# Shaping a minibinder against an Alistipes DUF3945 protein

The target is a DUF3945 domain-containing protein from Alistipes, or possibly one domain of it. Its site spans strands bearing both hydrophobic and charged side chains, along with neighbouring loops and helical segments.

Target sequence: MGDILKGRIPNKLVPLKHKMDGRWVDLGLGTISPIRDDAGNVQLRIFTRLDEPQYKISPYKELFTDKEIERLETDGHLGSTKKMKDFTSGRECECYVSVHEATNRLTTLPVDALTLPTRIYGKEIGDDIEALRSGKEIFVEDIHLKDGRVISGHARVDANRGDVVFRNDNNPHLRIHDTVFGVKVSADIQAKLANHEVVFIPGMKVGGKTISTDLRYSDTGRPLFGNNARNYRSRLGEENPRPRQRVRRRLPSLPGAQPKGMKIG

The starting design was a helical minibinder of 79 residues: MKFTSDEKRVARLLLVFVRFNNKKGATLDEIISKLEKLKPEFEKFQEIVYANASKKLLKIFKSSKKTVSEIINETLDIV

Here is the predicted structure of the unmutated complex.
């Protein structure tokens, strides 16, 4: 809903099929965004997914250098700002540029439309705020989580979201700081928890409750308590772990009747 | 006339729009007028694929002496 209300293209694609006079018309994958018309009525705007990404289509490909197109293709973001016409407002200004992966469209966000935070997960970003403002990705490290984990990751402005986003690096080497759910723990306990071992910890503050029980971190770093901690089977040390199976989900069809006031584009 | 793969999907969407308007009483001339207005709107919103599809669809509707329904069905056969 927030993405839709800000005029952003939604991330969820559905198959769009419409029955017209006894004939099925296949519109391919796409997404639907509500907008308000001049009378305040809600209209639906339909975005079909493009097979050819917008950064490869004239006149948009001519806006960017080859290196900029390579970054859009490989990273999904420009990595810098660009003085250009903002796609939403039509205003010529410095813009962040991102790829909306689901629809293969380019999105823009004026630099002056976003107030950047001074902290990310409690960490001051200091002079890195200028790199962030310029469209670059910054590294944020040594984030101390309440659950005891120490994480790091990368932040950047994402024009699709209209905001700064953070991507956890998902370091497979678990790091535990000296405080776990409000309980100070020794270096020996930190090392055991970092090694995914079960440790009894009295007095942990979890979800507004105080609990005293066994704690272990899963292979992905999720805290497990009590019997869940004791019964967990780690697969980190296994040779040739079993491949994960994909579960295919059926996508809904477009309804047979069109909503009133549908707007194309 | 040739539509790209992306233009074919947009053309189908535009034909749904045309049928909706025709069912609400829009004449062929009114539909042609609506299609003529779409290209600059799509360009304004940076939807050049939509603009190109609407231009091609407009040529089809302007060149035909058939009913709106017949044009829709014949165009669906090629997009």
């Amino acid at each position: 809903m927030g993405d839709i209300l800000k005029g952003r293209i939604p991330n969820k694609l559905v198959p769009l099929k419409h029955k017209m006079d006894g004939r099925w018309v296949d519109l391919g994958l796409g997404t639907i965004s509500p907008i308000r018309d001049d009378a305040g009525n809600v209209q639906l705007r339909i975005f079909t997914r493009l097979d050819e990404p917008q950064y490869k289509i004239s006149p948009y490909k001519e806006l960017f250098t080859d290196k900029e197109i390579e970054r859009l293709e490989t990273d999904g973001h420009l990595g810098s700002t660009k003085k250009m016409k903002d796609f939403t407002s039509g205003r010529e200004c410095e813009c962040y540029v991102s790829v909306h992966e689901a629809t293969n469209r380019l999105t823009t966000l004026p630099v002056d439309a976003l107030t950047l935070p001074t902290r990310i997960y409690g960490k001051e970003i200091g002079d890195d705020i200028e790199a962030l403002r310029s469209g670059k990705e910054i590294f944020v490290e040594d984030i101390h989580l309440k659950d005891g984990r120490v994480i790091s990751g990368h932040a950047r402005v994402d024009a699709n979201r209209g905001d700064v986003v953070f991507r956890n690096d998902n370091n497979p080497h678990l790091r535990i700081h000296d405080t776990v759910f409000g309980v100070k723990v020794s270096a020996d306990i930190q090392a055991k928890l970092a090694n995914h071992e079960v440790v009894f910890i009295p007095g942990m503050k979890v979800g507004g409750k105080t609990i005293s029980t066994d704690l272990r971190y899963s292979d992905t770093g999720r805290p497990l308590f009590g019997n869940n901690a004791r019964n967990y089977r780690s697969r980190l040390g296994e040779e040739n772990p079993r491949p994960r199976q994909r579960v295919r989900r059926r996508l809904p069809s477009l309804p047979g009747a069109q909503p009133k006031g549908m707007k194309i584009g | 006339m040739k539509f790209t793969s992306d233009e074919k999907r947009v053309a189908r969407l535009l034909l749904v729009f045309v049928r909706f308007n025709n069912k609400k009483g829009a004449t062929l001339d009114e539909i042609i007028s609506k299609l003529e207005k779409l290209k600059p709107e799509f360009e304004k919103f940076q939807e050049i694929v939509y603009a190109n599809a609407s231009k091609k669809l407009l040529k089809i509707f302007k060149s035909s002496k058939k009913t709106v329904s017949e044009i829709i069905n014949e165009t669906l056969d090629i997009v």

Structures and outcomes alike came from computation, with interfaces scored rather than tested experimentally. Each variant was built on and compared with the best design so far, called the reference. Residues belong to the binder unless marked as the target's.

## Helix 1 and the loop after helix 2

The first change, V16I, enlarged a helix 1 valine that rested against the target's H18. The variant ranked higher and became the reference. Isoleucine kept that contact and also reached target M20, V25 and L27, so its extra carbon probably filled space over this largely hydrophobic patch.

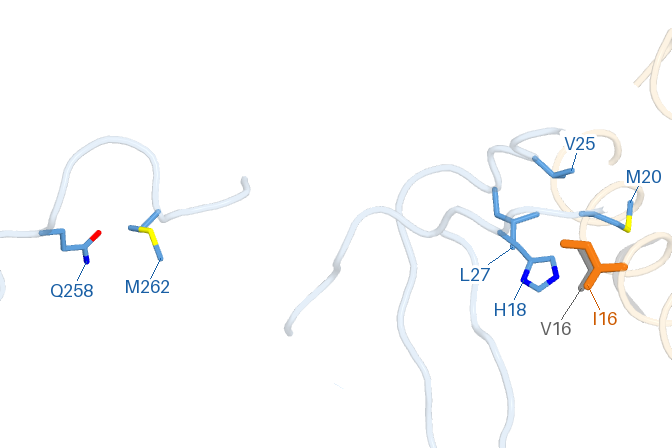
V16I beside target H18, M20, V25 and L27, with the old side chain gray, the new one orange and target residues blue. Only one of the repeated predictions is pictured each time, with dashes for its possible hydrogen bonds; the discussion ignores those that don't recur across predictions.

Next came S5N, R19N and Q46G. S5 had hydrogen-bonded to target D51, R19 had touched target M20 and paired with D21, and the loop residue Q46 had met target Q54, Y60 and F87. This variant scored far above the reference and replaced it.

N5 only grazed its former partner, N19 retained target M20, and G46 kept just a backbone hydrogen bond to target Q54, while F45 gained target S89. These mostly reduced contacts do not explain the gain, though glycine may have let the loop settle more comfortably.

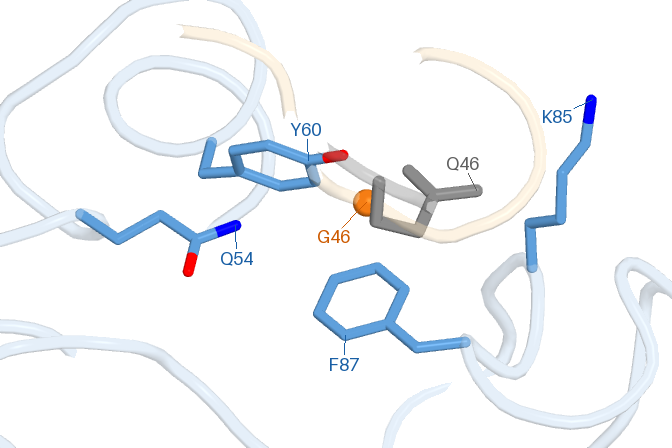
Q46G with target Q54, Y60, K85 and F87.

## Helices 2 and 4

F42Y added a hydroxyl to a helix 2 ring that had no lasting contact with the target. The ranking hardly moved, and the reference stayed. Tyrosine found no stable partner either.

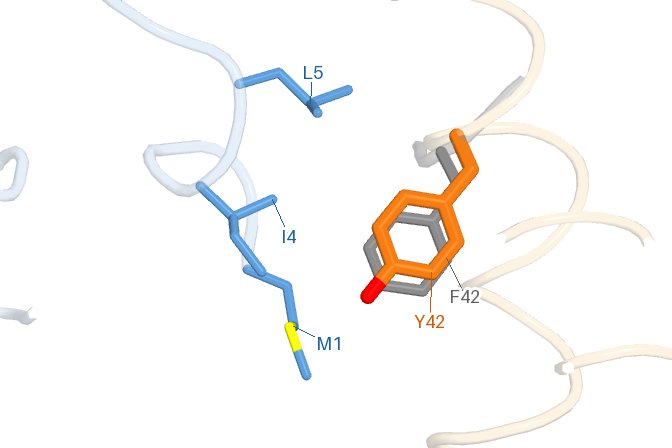
F42Y with target M1, I4 and L5.

In helix 4, D77A removed an aspartate that formed a salt bridge with target R23. It scored about level with the reference and was not kept. The bridge disappeared and L76 left target R23 and V25, while L13, F42 and Y50 picked up target I264. Either the bridge mattered little or the new contacts offset its loss.

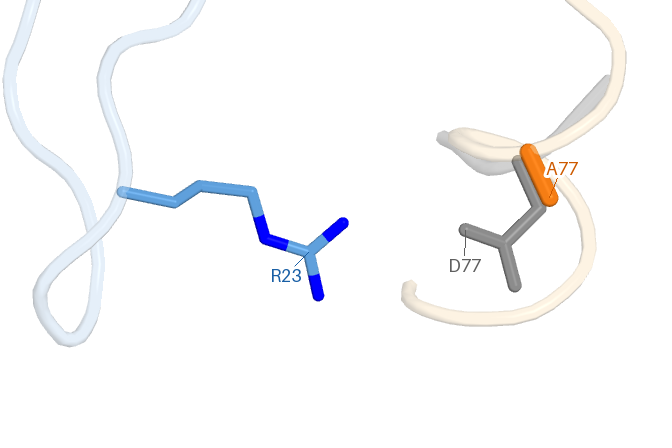
D77A with target R23.

## Along the target's strands and loops

R12L, K44Q and F45L were tried together. R12 had lain against target V25 and hydrogen-bonded to the backbone of target D26; K44 had touched target G90, and F45 the target's T88 to G90. The variant ranked lower.

The binder shifted, leaving Q44 and L45 with only glancing contacts. L12 reached target L27, but L13 and I16 both lost it. The new leucine may have competed for that surface, though the helix 2 changes could also have caused the shift.

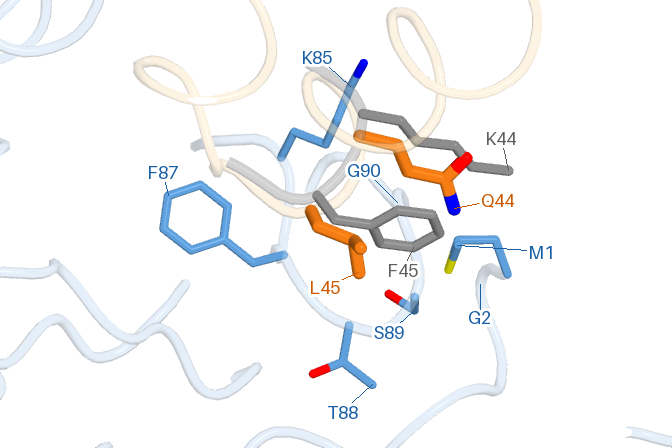
F45L and K44Q with target K85 and F87 to G90.

R9Y, I16S and K23L all altered helix 1. R9 had leaned on target L27 and formed a salt bridge with target D51, I16 had covered the hydrophobic patch, and K23 had paired with target D21. The result fell far below the reference, and no reliable binding position emerged. Removing both positive charges along with a hydrophobic anchor plausibly left the helix too little to hold.

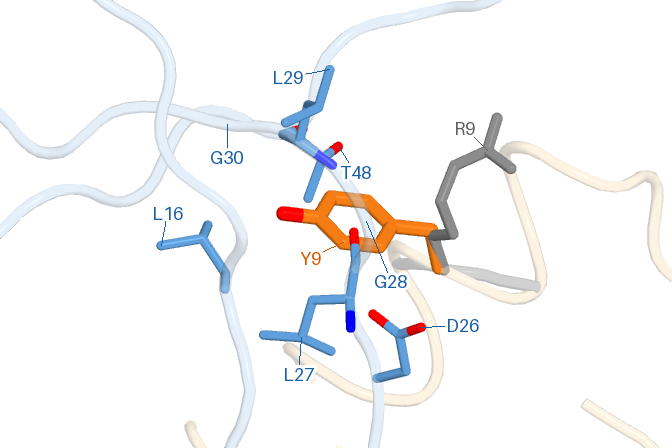
R9Y laid onto the earlier design's pose, with target D26, L27, G28 and T48.

Another variant combined K44L with the reversions I16V and G46Q. The outgoing K44 had touched target G90, I16 target H18, V25 and L27, and G46 target Q54. It ranked far lower, and its placement was uncertain. Undoing parts of both earlier gains is a plausible cause, but the changes cannot be separated.

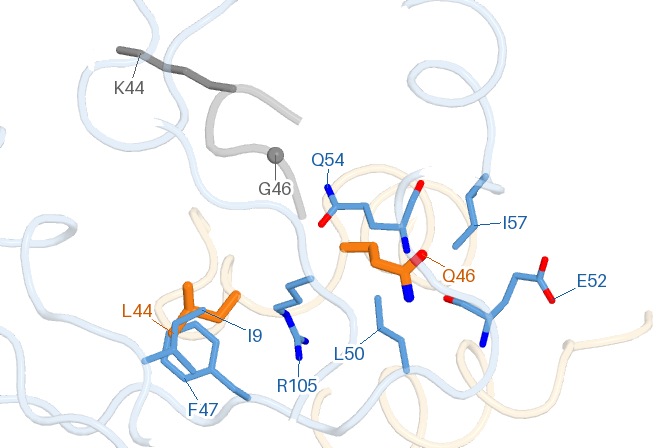
K44L and G46Q laid onto the earlier design's pose, with target F47, L50, Q54 and R105.

K44H changed only the helix 2 lysine beside target G90. This was enough to score far below the reference. The complex could not be modelled with confidence, so contacts offer no explanation; perhaps a rigid ring fitted poorly where a flexible chain had lain.

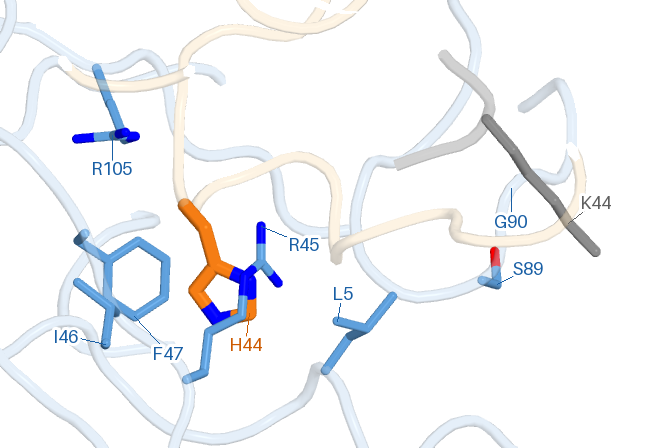
K44H laid onto the earlier design's pose, with target R45, F47, S89 and G90.

N19H, K44L and F45H replaced residues touching, respectively, the target's M20, G90 and T88 to G90. The variant ranked about even, leaving the reference in place. H19 and L44 preserved the old contacts, H45 hydrogen-bonded to the backbone of target F87, and I48 gained target I57. Position 44 apparently did not need a positive charge, at least in this combination.

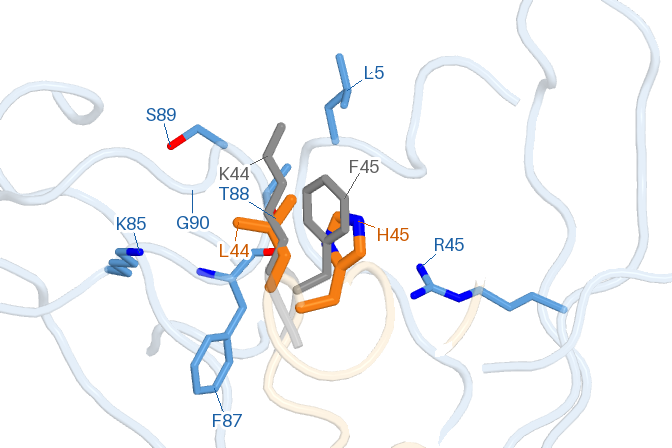
F45H and K44L with target K85 and F87 to G90.

## Helices 1 and 3

R9W and R12Y put aromatic rings in place of the arginines that bonded to target D51 and the D26 backbone. With them, I48M changed a helix 3 residue nestled against target P59 and Y60. The design ranked far lower and had no dependable pose. Bulky rings probably could not reproduce the arginines' polar contacts, although methionine may have contributed.

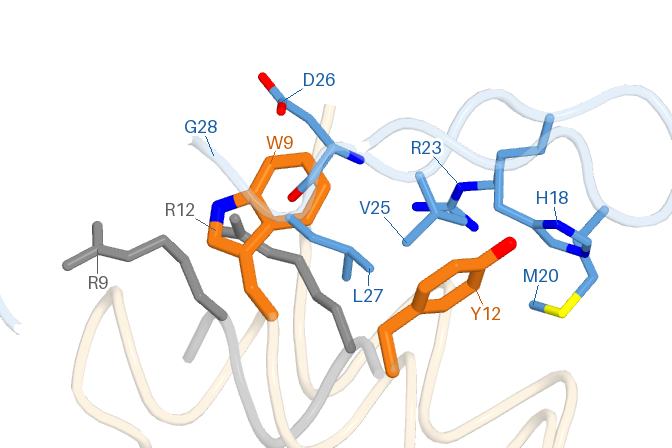
R9W and R12Y laid onto the earlier design's pose, with target V25, D26, L27 and G28.

D6E, R9K and Y50F each substituted a close chemical relative. D6 had hydrogen-bonded to the target backbone at D51 and E52, Y50 had done so at target I46 and T48, and R9 had engaged target L27 and D51. Together the changes scored far below the reference.

K9 kept the salt bridge but lost the packing, while E6 and F50 merely brushed the target. Backbone hydrogen bonds demand precise geometry, which likely suffered because glutamate is longer than aspartate and phenylalanine lacks tyrosine's hydroxyl.

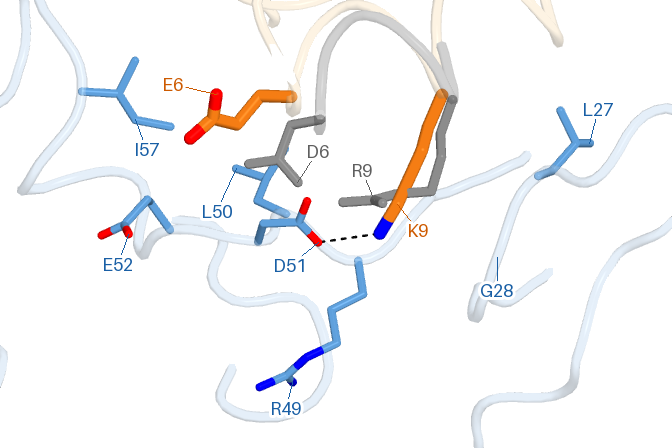
D6E and R9K with target L27, L50, D51 and E52.

## Back to helices 2 and 4

F42Y and F45H returned, now alongside D77R. In the reference, F42 had no regular partner, F45 lay against target T88 to G90, and D77 paired with target R23. The combination ranked higher, and all three changes were carried forward.

R77 lost the salt bridge, but the target's C-terminal stretch now lay against the binder. Y42 touched target L254 and hydrogen-bonded to the backbone of target P255. H45 bonded to the target backbone at F87 and T88 and contacted its P252 and L254. L13 gained target P259, and L14 and F17 target G256.

Rings that both pack and hydrogen-bond may suit these exposed loops. Since neither F42Y nor the earlier variant containing F45H had ranked higher, the benefit seems to have depended on the combination.

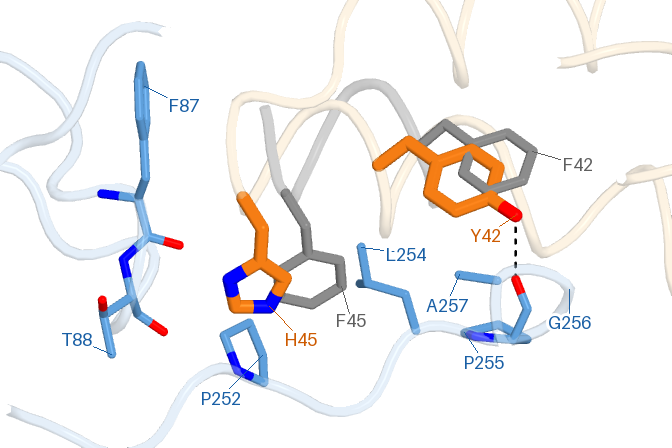
F45H and F42Y with target F87, T88, P252, L254 and P255.

## Helix 1 and its neighbours

R9V shortened the arginine that spanned target L27 and D51. On its own, it scored far below the new reference. Valine touched target L27 and T48, but the salt bridge vanished, as did the C-terminal contacts of L13, L14 and F17. Considered with the lysine variant, this suggests that arginine supplied a useful pairing of charge and packing.

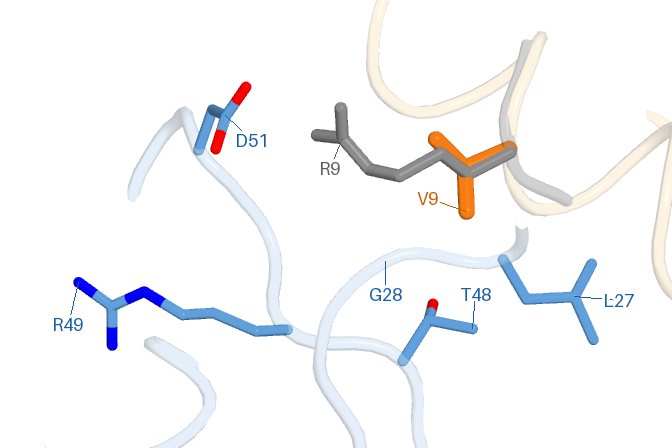
R9V with target L27, T48 and D51.

D6R, L14I and L38Q changed the aspartate bonded to the target's D51 and E52 backbone, and leucines touching target G256 and P255, respectively. The variant ranked far lower, with no trustworthy placement. Although D6 had sat near the like-charged target D51, it probably accepted hydrogen bonds from backbone amides, which an arginine side chain cannot do. The leucine changes may also have hurt.

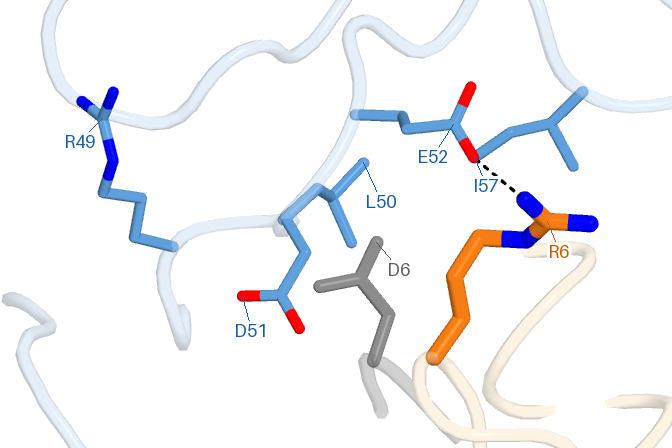
D6R with target R49, L50, D51 and E52.

F20I, L38Q and G46M altered residues that met target K260, P255 and Q54, respectively. This design scored below the reference. M46 engaged target Y60 and F87, but I20 and Q38 had no lasting partners, L13 and L14 lost the C-terminal stretch, and D6 lost its bond to target E52. The losses apparently outweighed the new loop contacts.

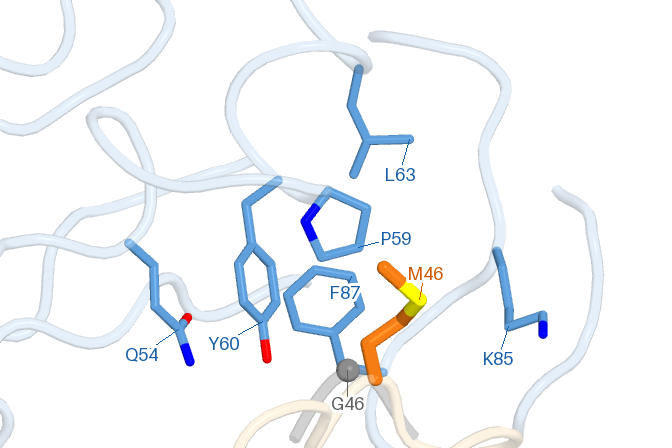
G46M with target Q54, Y60 and F87.

L13F, I16M and K23A revisited helix 1. L13 had contacted target L27, I46 and P259, I16 target H18, V25, L27 and P259, and K23 target D21. The ranking was far lower. F13 lost target P259, M16 retained only target H18, and A23 made no salt bridge. L14, F17 and F20 also lost their contacts, suggesting that the reshaped helix no longer accommodated the C-terminal stretch.

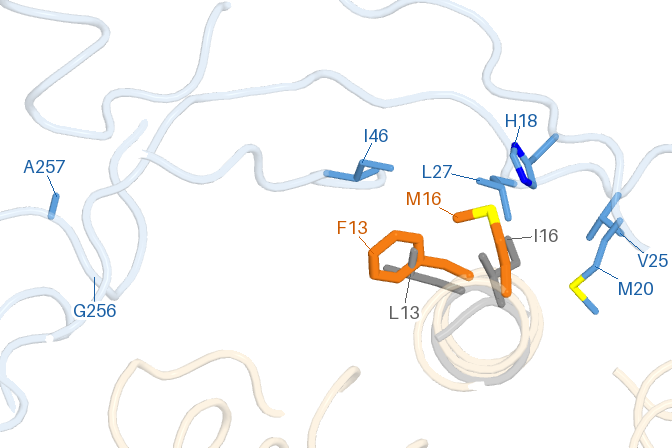
L13F and I16M with target H18, V25, L27 and I46.

## The whole interface

The best design carried S5N, V16I, R19N, F42Y, F45H, Q46G and D77R. It ranked far higher than the start, with a confidently predicted interface.

Final sequence: MKFTNDEKRVARLLLIFVNFNNKKGATLDEIISKLEKLKPEYEKHGEIVYANASKKLLKIFKSSKKTVSEIINETLRIV

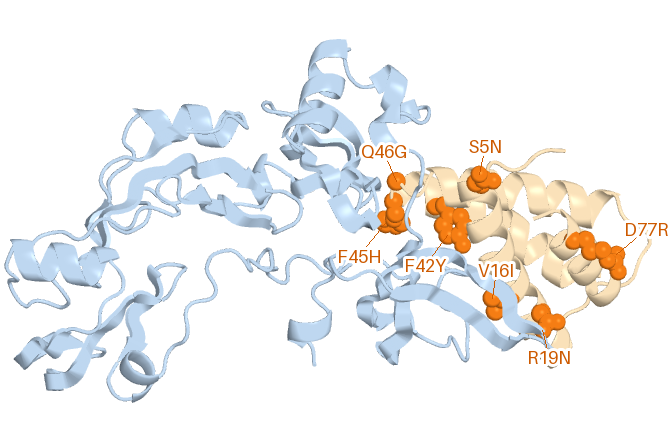
The final complex, with the target pale blue, the binder pale orange and side chains that differ from the start as orange spheres.

The predictions favor a helix 1 that lays branched hydrophobic side chains, L13 and I16, on the strands around target L27, with R9 reaching target D51. Single changes support isoleucine at 16 and arginine at 9. Grouped changes suggest keeping D6, R12 and Y50 for their hydrogen bonds to the target backbone, K23 for its salt bridge, and I48 against target P59 and Y60.

Around helix 2, the favored combination has the polar rings Y42 and H45 against the target's loops, leucine at 38 and glycine at 46. The salt bridges from positions 19 and 77 appear dispensable. The predictions argue against histidine at 44 and valine at 9 and, less directly, against bulky rings at 9, 12 and 13 or even conservative swaps that disturb hydrogen bonds to the target backbone.